The target is an HD domain-containing protein from Caudoviricetes.

Target sequence: MDALHKMIILATNAHSGQKDKAGKPYILHPLWVMNMLSKTHSDMDLLCIAVGHDLLEDTDVTVDILKAEGFSGRVIDAILTLTKVEGESYSEYKKKVLSSKDAMRVKFYDITHNMDLKRLKDVTESDYVRHKRYKAFRDQIRSELSDDRLIASP

Starting binder: ESRRERERNQRAYEEALKIIREAMKEGATLIELISTLNQLDEELDLSAEAFEALLYIILKHAAQ

This is the structural model for those sequences.
């Protein structure tokens, strides 16, 4: 069983019973992010990062569990980068993400999925404020990724 | 949930299951099956229970 199969099974089980703001199963979100990346990237580690990107933040999965499953240091480090740490400001979190190409690639689609107001049952004023903040960060990521990296995707 | 809602959810599940099983028979990969499931959810508005059931069917198939 390859690493991507292992990550999908782990994430599906770990997110079981969780729902997003629209009442959909939470696992739908990381699978959506993985599917979007798979259209332009064949990098197995990158797809694993996409599937697992909320495991440390939203589940009982730990770094030790990820190591025991055999995920690479690259995968684990990127998931750590994507995990907001207690006491970390939003500005510090954004800077951390912007320093990692793996994190930026996953975060771009993470934001894109979260920005989709159609997924929400009842759109509130705080949803519009969050949408603007998301757009600003995604635009910054797009600027960083569009530089001279068009041919660098492995 | 109302009787009408349960019947709608069951029909959507059965339609999605048929499509997923046909894709499996045709040799679709794990990534292709998951992409299909996401598209079916967008088209049919699957219940959470239906989405999760279909996902586990896909994962069980892919482990063989």
């Amino acid at each position: 069983m390859d690493a991507l199969h292992k990550m999908i099974i782990l994430a599906t089980n770990a997110h079981s019973g969780q729902k997003d703001k629209a009442g959909k199963p939470y696992i739908l979100h990381p699978l959506w992010v993985m599917n979007m990346l798979s259209k332009t990237h064949s990098d197995m580690d990158l797809l694993c990062i996409a599937v697992g990107h909320d495991l440390l933040e939203d589940t009982d999965v730990t770094v030790d569990i990820l190591k025991a499953e055999g995920f690479s240091g690259r995968v684990i480090d990127a998931i750590l980068t994507l995990t907001k740490v207690e006491g970390e400001s939003y500005s510090e979190y954004k800077k951390k993400v912007l320093s990692s190409k793996d994190a930026m690639r996953v975060k771009f689609y993470d934001i894109t999925h979260n920005m989709d107001l159609k997924r929400l049952k009842d759109v509130t004023e705080s949803d519009y404020v969050r949408h603007k903040r998301y757009k600003a960060f995604r635009d910054q990521i797009r600027s960083e990724l569009s530089d001279d990296r068009l041919i660098a995707s492995p | 949930e109302s009787r009408r809602e349960r019947e709608r959810n069951q029909r959507a599940y059965e339609e999605a299951l048929k499509i997923i099983r046909e894709a499996m028979k045709e040799g679709a990969t794990l990534i292709e099956l998951i992409s299909t499931l996401n598209q079916l959810d967008e088209e049919l508005d699957l219940s959470a229970e239906a989405f999760e059931a279909l996902l586990y069917i896909i994962l069980k198939h892919a482990a063989q």

All structures and binding changes described here are computational predictions, not experimental observations.

The first variant is p.Leu30Asn+p.Glu52Thr, and the starting binder is its reference. Binder Leu30, in helix 2, lies against target His5 and Ile8, while Glu52, in helix 3, rests on target Pro25. The pair is predicted to be a strongly affinity-reducing change. No reliable binding arrangement emerges. A polar amide probably suits the surface of target Ile8 poorly, although the two substitutions cannot be separated here.

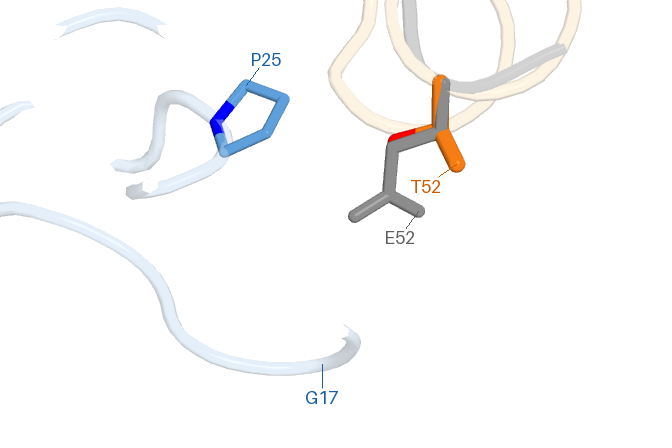
Substitution p.Glu52Thr near target Gly17 and Pro25, laid onto the reference pose, with the old side chain gray, the new one orange and target residues blue. Throughout, dashed lines are the polar contacts of just the one model drawn; the text follows the consensus of the predictions, so the two can differ.

In p.Asp45Glu+p.Phe51Lys, the binder's loop residue Asp45 starts out in a salt bridge with target Lys24, and its Phe51, in helix 3, covers target Pro25, Ile27 and Leu28. The predicted direction of binding is steeply downward. The model cannot place this binder with confidence. Glutamate preserves the negative charge, so the likelier culprit is lysine, which brings a charge to a nonpolar patch.

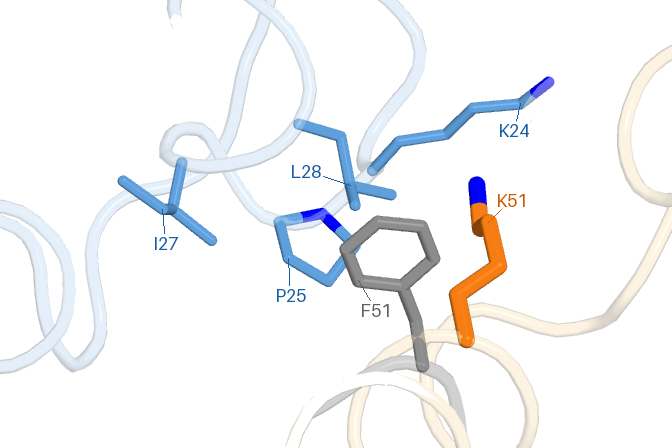
Substitution p.Phe51Lys with target Lys24, Pro25, Ile27 and Leu28.

Variant p.Ser35Tyr replaces a serine in binder helix 2 that only grazes target Asn35. Predicted affinity improves over the reference. The tyrosine settles against that asparagine, and its broader surface plausibly explains the gain, even though binder Asp41 stops packing against target Lys24. This variant becomes the reference.

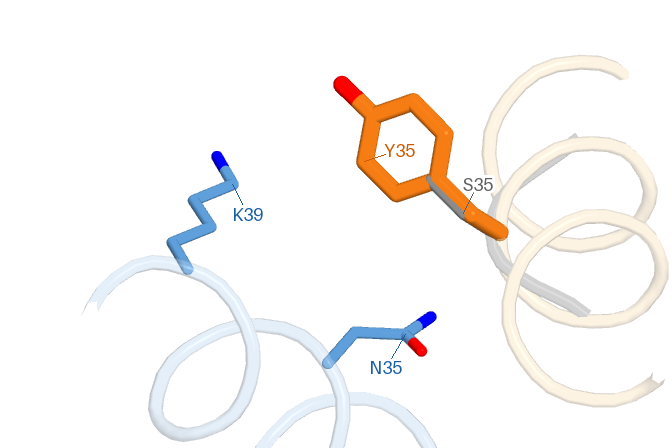
Substitution p.Ser35Tyr with target Asn35 and Lys39.

Next, p.Leu30Gln+p.Tyr35Asn alters the binder leucine on target His5 and Ile8, together with the tyrosine on target Asn35. The model reports severely impaired binding. It finds no dependable pose. Both variants with an amide at binder position 30 fare badly, suggesting a need for nonpolar character there, but each carries a second substitution.

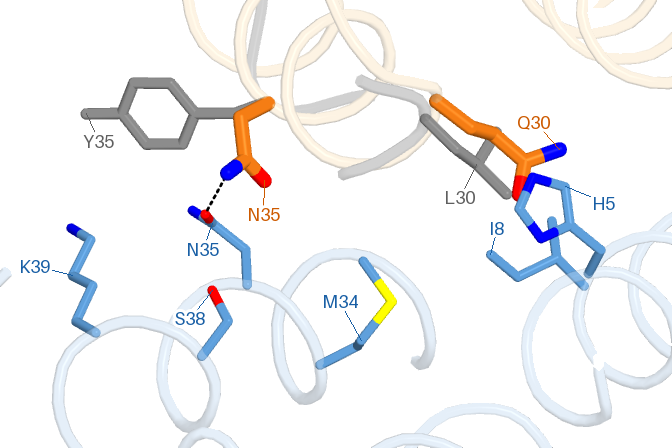
Substitutions p.Leu30Gln+p.Tyr35Asn with target His5, Ile8, Met34, Asn35, Ser38 and Lys39.

Variant p.Asp41Glu+p.Leu59Ser involves both binding helices. Binder Asp41 pairs with target Lys24, while Leu59 lies on target Ile8, Ile9 and Thr12 and makes a backbone hydrogen bond with target His5. Our model estimates that binding is greatly diminished. The binder docks differently, with Glu41 bridging to target Lys39 and Ser59 touching target Leu31. Serine may be too short to cover the original patch, or the longer acid may fit poorly beside target Lys24.

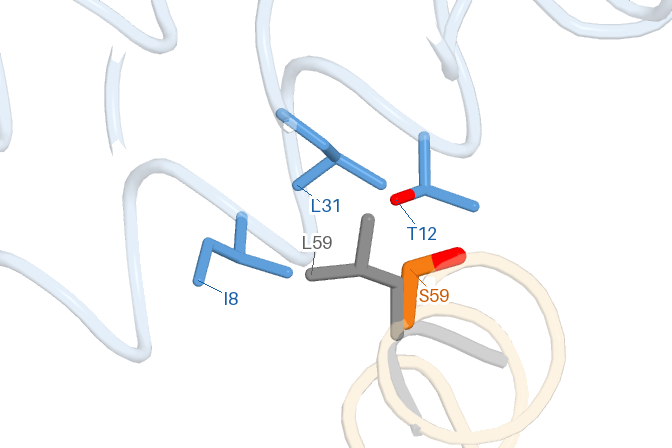
Substitution p.Leu59Ser with target Ile8, Thr12 and Leu31, the reference binder laid onto the variant's pose.

In p.Leu46Met, the original residue sits in the binder's loop and just brushes target Lys24. The change is predicted to be affinity-neutral. Met46 has a backbone hydrogen bond to that lysine. Binder Asp41 and Phe51 gain packing on target Lys24 and Ile27, respectively, while Glu52 loses target Pro25. A backbone bond needs no particular side chain, which may explain the tolerance. The reference keeps leucine.

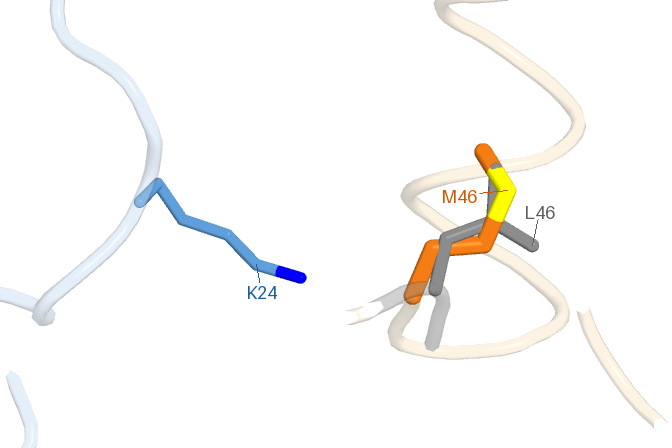
Substitution p.Leu46Met with target Lys24.

Variant p.Phe51Val replaces the binder ring resting on target Pro25 and Leu28. Computed binding moves downward. The binder adopts another pose, in which Val51 makes only glancing contact with target Asn35. Since valine is also nonpolar, this position probably needs bulk and reach as well as hydrophobicity.

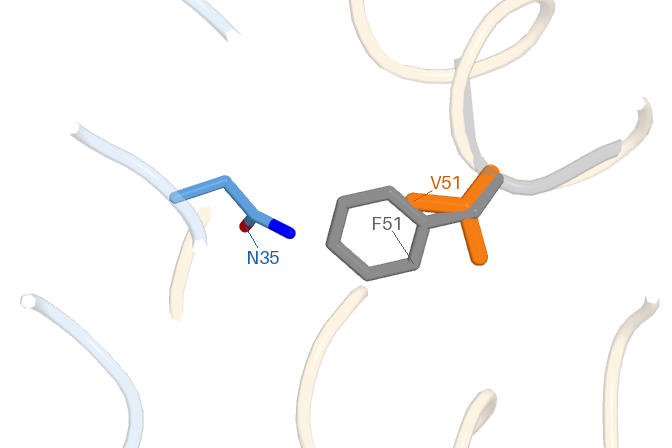
Substitution p.Phe51Val with target Asn35, the reference binder laid onto the variant's pose.

With p.Tyr35Leu, the binder side chain lying against target Asn35 becomes aliphatic. Predicted affinity falls far below that of the reference. No trustworthy pose is found. Leucine may be a poor neighbor for a polar amide, but losing the ring cannot be the whole explanation, because the starting binder docks with serine here.

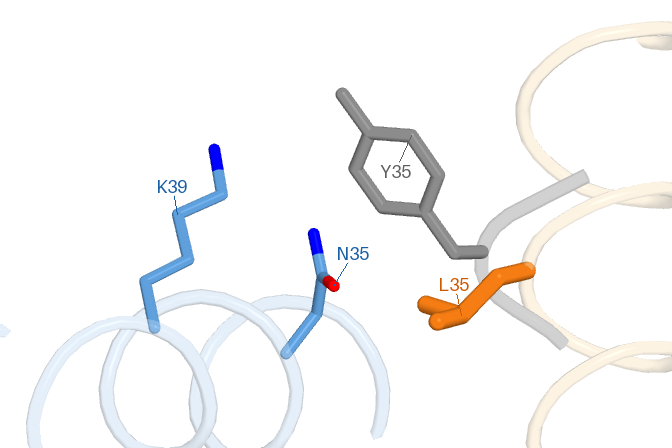
Substitution p.Tyr35Leu with target Asn35 and Lys39.

Variant p.Glu52Ile+p.Tyr56Arg changes successive turns of binder helix 3. Glu52 touches target Pro25, and Tyr56 leans on target Thr12 while hydrogen bonding to target Asn13. The model predicts improved binding. Ile52 stays on the proline, and Arg56 keeps the bond to the asparagine. Binder Tyr35 also picks up target Lys39, and Phe51 reaches target Leu31. Isoleucine may suit the nonpolar proline ring, and arginine is a flexible hydrogen bond donor, but neither can be credited alone. Both enter the reference.

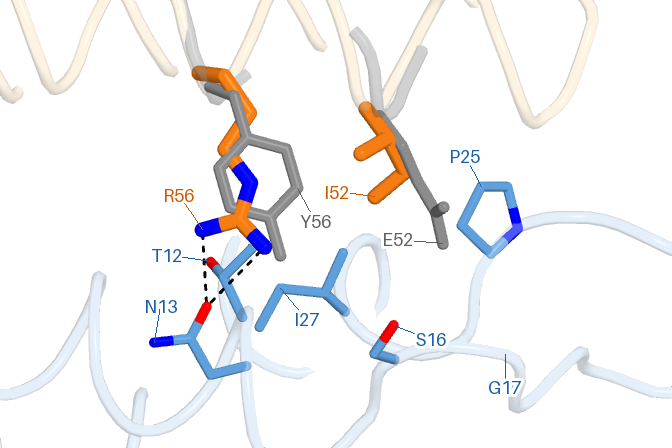
Substitutions p.Glu52Ile+p.Tyr56Arg with target Thr12, Asn13, Ser16, Gly17, Pro25 and Ile27.

In p.Ile34Val+p.Leu55Asn, both original binder residues touch target Leu31. Ile34 also meets target Met34, and Leu55 meets target Thr12 and Ile27. Our model estimates a drastic loss of binding. The complex has no convincing arrangement. Shortening one side chain and making the other polar probably undermines a shared hydrophobic center.

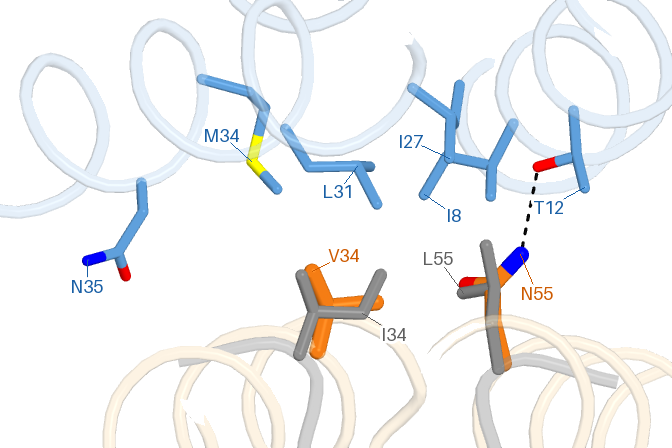
Substitutions p.Ile34Val+p.Leu55Asn with target Ile8, Thr12, Ile27, Leu31, Met34 and Asn35.

Variant p.Tyr35Ser+p.Asn38Leu lies within binder helix 2. Tyr35 contacts target Asn35 and Lys39, whereas Asn38 merely skims target Leu28, Leu31, Trp32 and Asn35. The combination is predicted to be affinity-enhancing. The restored Ser35 hydrogen bonds to target Asn35, and Leu38 nestles against target Leu28, Leu31 and Asn35. Leucine plausibly fills a loosely occupied, largely nonpolar site while serine serves the polar neighbor. The pair is carried forward as the reference.

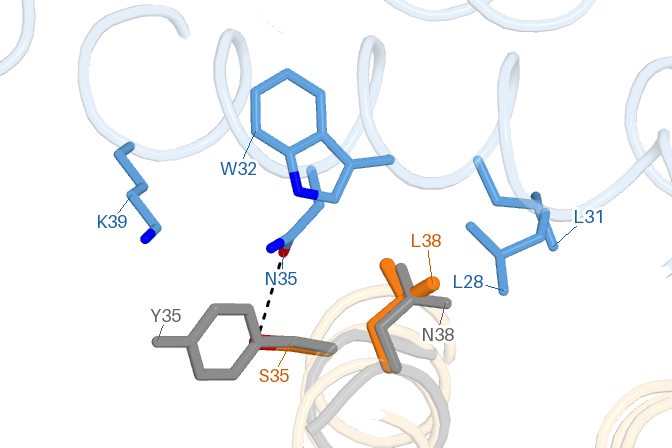
Substitutions p.Tyr35Ser+p.Asn38Leu with target Leu28, Leu31, Trp32, Asn35 and Lys39.

In p.Asp41Trp+p.Ala62His, binder Asp41 initially packs against target Lys24 and forms a salt bridge with it, while Ala62, late in helix 3, scarcely meets target His5. The predicted direction of binding is sharply downward. Trp41 contacts target Lys24 and Leu28, and His62 makes a backbone hydrogen bond with target His5. However, both salt bridges to target Lys24, from binder positions 41 and 45, disappear, along with the backbone bond from binder Leu46. Binder Leu38 also loses target Leu28. The bulky, uncharged indole probably disrupts the network around the lysine.

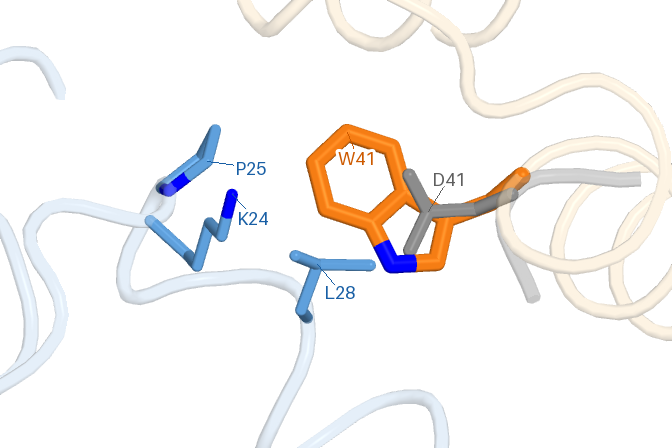
Substitution p.Asp41Trp with target Lys24, Pro25 and Leu28.

Variant p.Glu49Asp shortens an acid in binder helix 3 that has no persistent contact with the target. Predicted affinity stays at the reference level. Aspartate makes no lasting contact either, so there is probably little to gain or lose. The substitution is not kept.

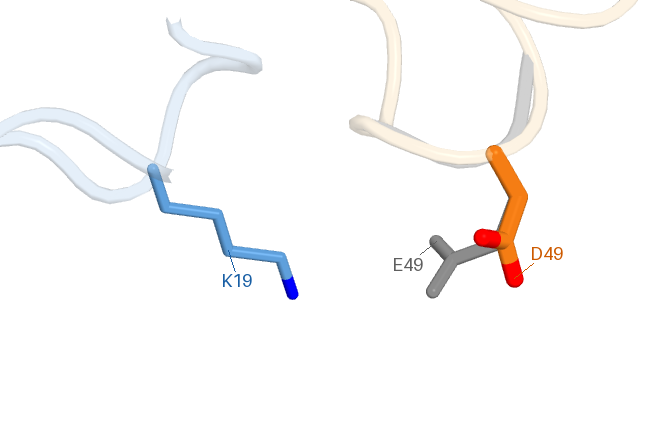
Substitution p.Glu49Asp with target Lys19.

Variant p.Phe51Trp enlarges the binder ring that now covers target Pro25, Leu28 and Leu31. The model returns essentially unaltered binding. Tryptophan covers the same residues, while binder Leu38 trades target Leu31 for Trp32. The site appears to accept either large aromatic, and phenylalanine stays.

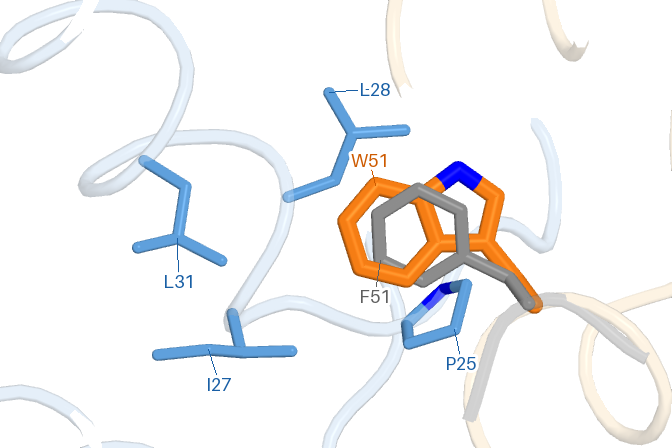
Substitution p.Phe51Trp with target Pro25, Ile27, Leu28 and Leu31.

In p.Leu38Phe+p.Arg56Ser, binder Leu38 begins on target Leu28, Leu31 and Asn35, and Arg56 touches target Thr12 and bonds to target Asn13. Our model estimates that binding weakens. Phe38 exchanges target Leu28 for Trp32, and Ser56 holds no stable contact. Binder Ile31 gains target Leu47, but three interactions vanish: binder Ile34 with target Leu31, binder Ser35 with target Asn35, and the salt bridge from binder Asp41 to target Lys24. The ring may displace helix 2, and serine is probably too short to reach target Asn13.

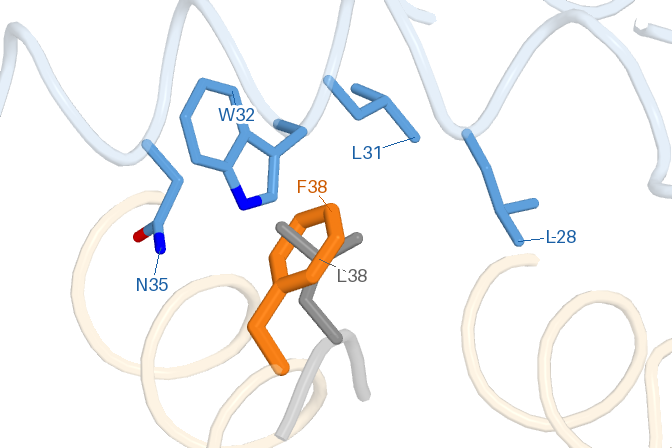
Substitution p.Leu38Phe with target Leu28, Leu31, Trp32 and Asn35.

Variant p.Leu38Tyr+p.Ala62Ile changes that same binder leucine, plus the alanine at the edge of target His5. It is predicted to be a strongly affinity-reducing change. Tyr38 lies on target Leu31, Trp32 and Asn35 and hydrogen bonds to the target backbone at Leu28 and Trp32. Binder Ile62, Leu30 and Ile31 gain packing on target His5, Leu4 and Leu47, respectively. Yet the same three interactions are lost as with Phe38. This recurrence suggests that a ring at position 38 crowds its neighbors, though neither variant tests it alone.

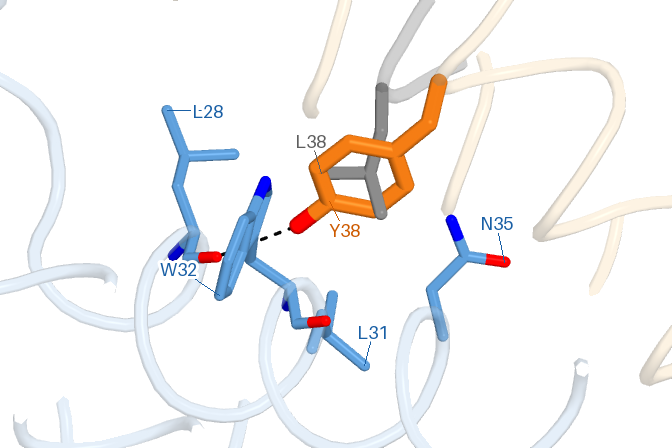
Substitution p.Leu38Tyr with target Leu28, Leu31, Trp32 and Asn35.

In p.Ile31Val+p.Ile52Thr, the original binder isoleucines rest on target Leu4 and Pro25, respectively. Computed binding shows no clear movement. Val31 contacts target Met34 instead, and Thr52 only just reaches the proline. Both positions seem to tolerate smaller residues, which makes Thr52 a less likely cause of the first variant's loss. The reference stands.

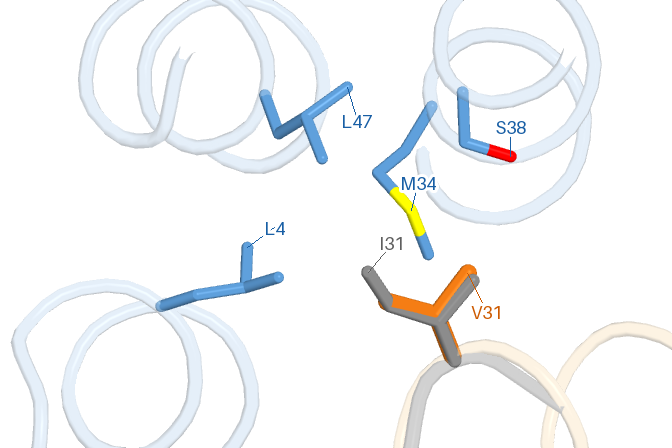
Substitution p.Ile31Val with target Leu4, Met34, Ser38 and Leu47.

Variant p.Leu59Glu puts an acid in place of the binder leucine that lies on target Ile8 and Ile9 and has a backbone bond with target His5. Affinity is predicted to be retained. Glu59 preserves those contacts and adds packing and a hydrogen bond with target Thr12, while binder Ala62 settles onto target His5. Its methylene groups probably stand in for leucine as its carboxylate finds a polar partner. Leucine remains in the reference.

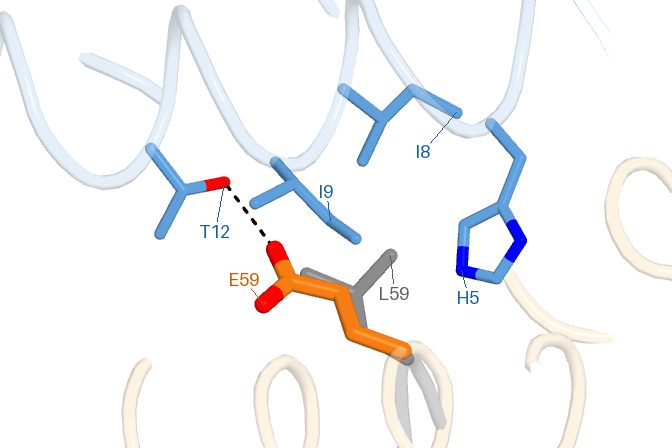
Substitution p.Leu59Glu with target His5, Ile8, Ile9 and Thr12.

Variant p.Ala62Lys+p.Ala63Glu concerns the end of binder helix 3, where both alanines graze target His5 and Ala63 also grazes target Met1. The model predicts little change in binding. Lys62 remains marginal, while Glu63 packs against both target residues. These positions are probably exposed enough to accommodate charges without benefiting from them. Neither substitution is adopted.

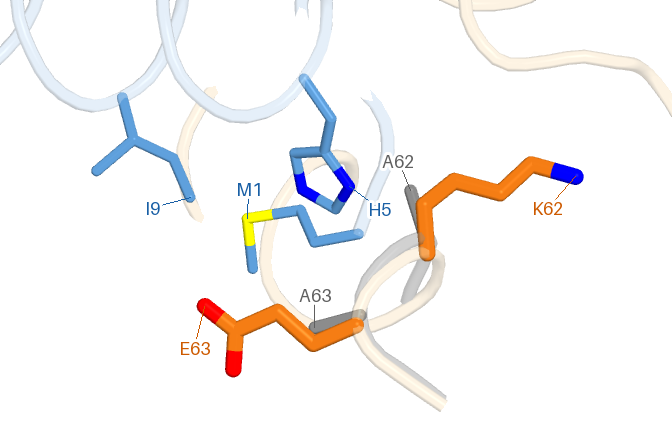
Substitutions p.Ala62Lys+p.Ala63Glu with target Met1, His5 and Ile9.

The best design overall differs from the start by p.Asn38Leu+p.Glu52Ile+p.Tyr56Arg, position 35 having returned to serine. It has a confidently modelled interface and is predicted to bind far better than the starting binder.

Final binder: ESRRERERNQRAYEEALKIIREAMKEGATLIELISTLLQLDEELDLSAEAFIALLRIILKHAAQ

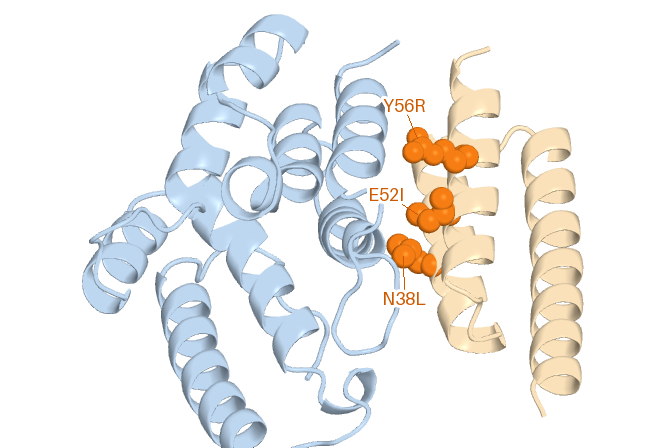
The whole final complex, with the target pale blue, the binder pale orange and side chains that differ from the start as orange spheres.

For this target, the predictions favor a continuous nonpolar face across binder helices 2 and 3. Binder Leu30 covers target His5 and Ile8, while Ile34, Leu38, Phe51 and Leu55 gather around target Leu31. Position 51 has the most direct evidence: it needs a large aromatic, either phenylalanine or tryptophan. Paired substitutions support leucine at 30, 38 and 55, and argue against amides at 30 and 55 or rings at 38.

Around that face, the predictions favor specific polar partners. Binder Asp41, Asp45 and the backbone of residue 46 hold target Lys24, a network best left intact. Target Asn35 suits tyrosine at binder position 35, or serine alongside Leu38, whereas leucine at 35 should be avoided. Target Asn13 takes a long hydrogen bond donor at binder position 56, with arginine favored in combination with Ile52. Binder position 59 seems to need enough length to cover target Ile8 and Ile9, which leucine and glutamate both supply. Binder positions 31, 46, 49, 52, 62 and 63 tolerate some variation. Throughout, new contacts are a poor bargain when they displace the central packing or the salt bridges to target Lys24.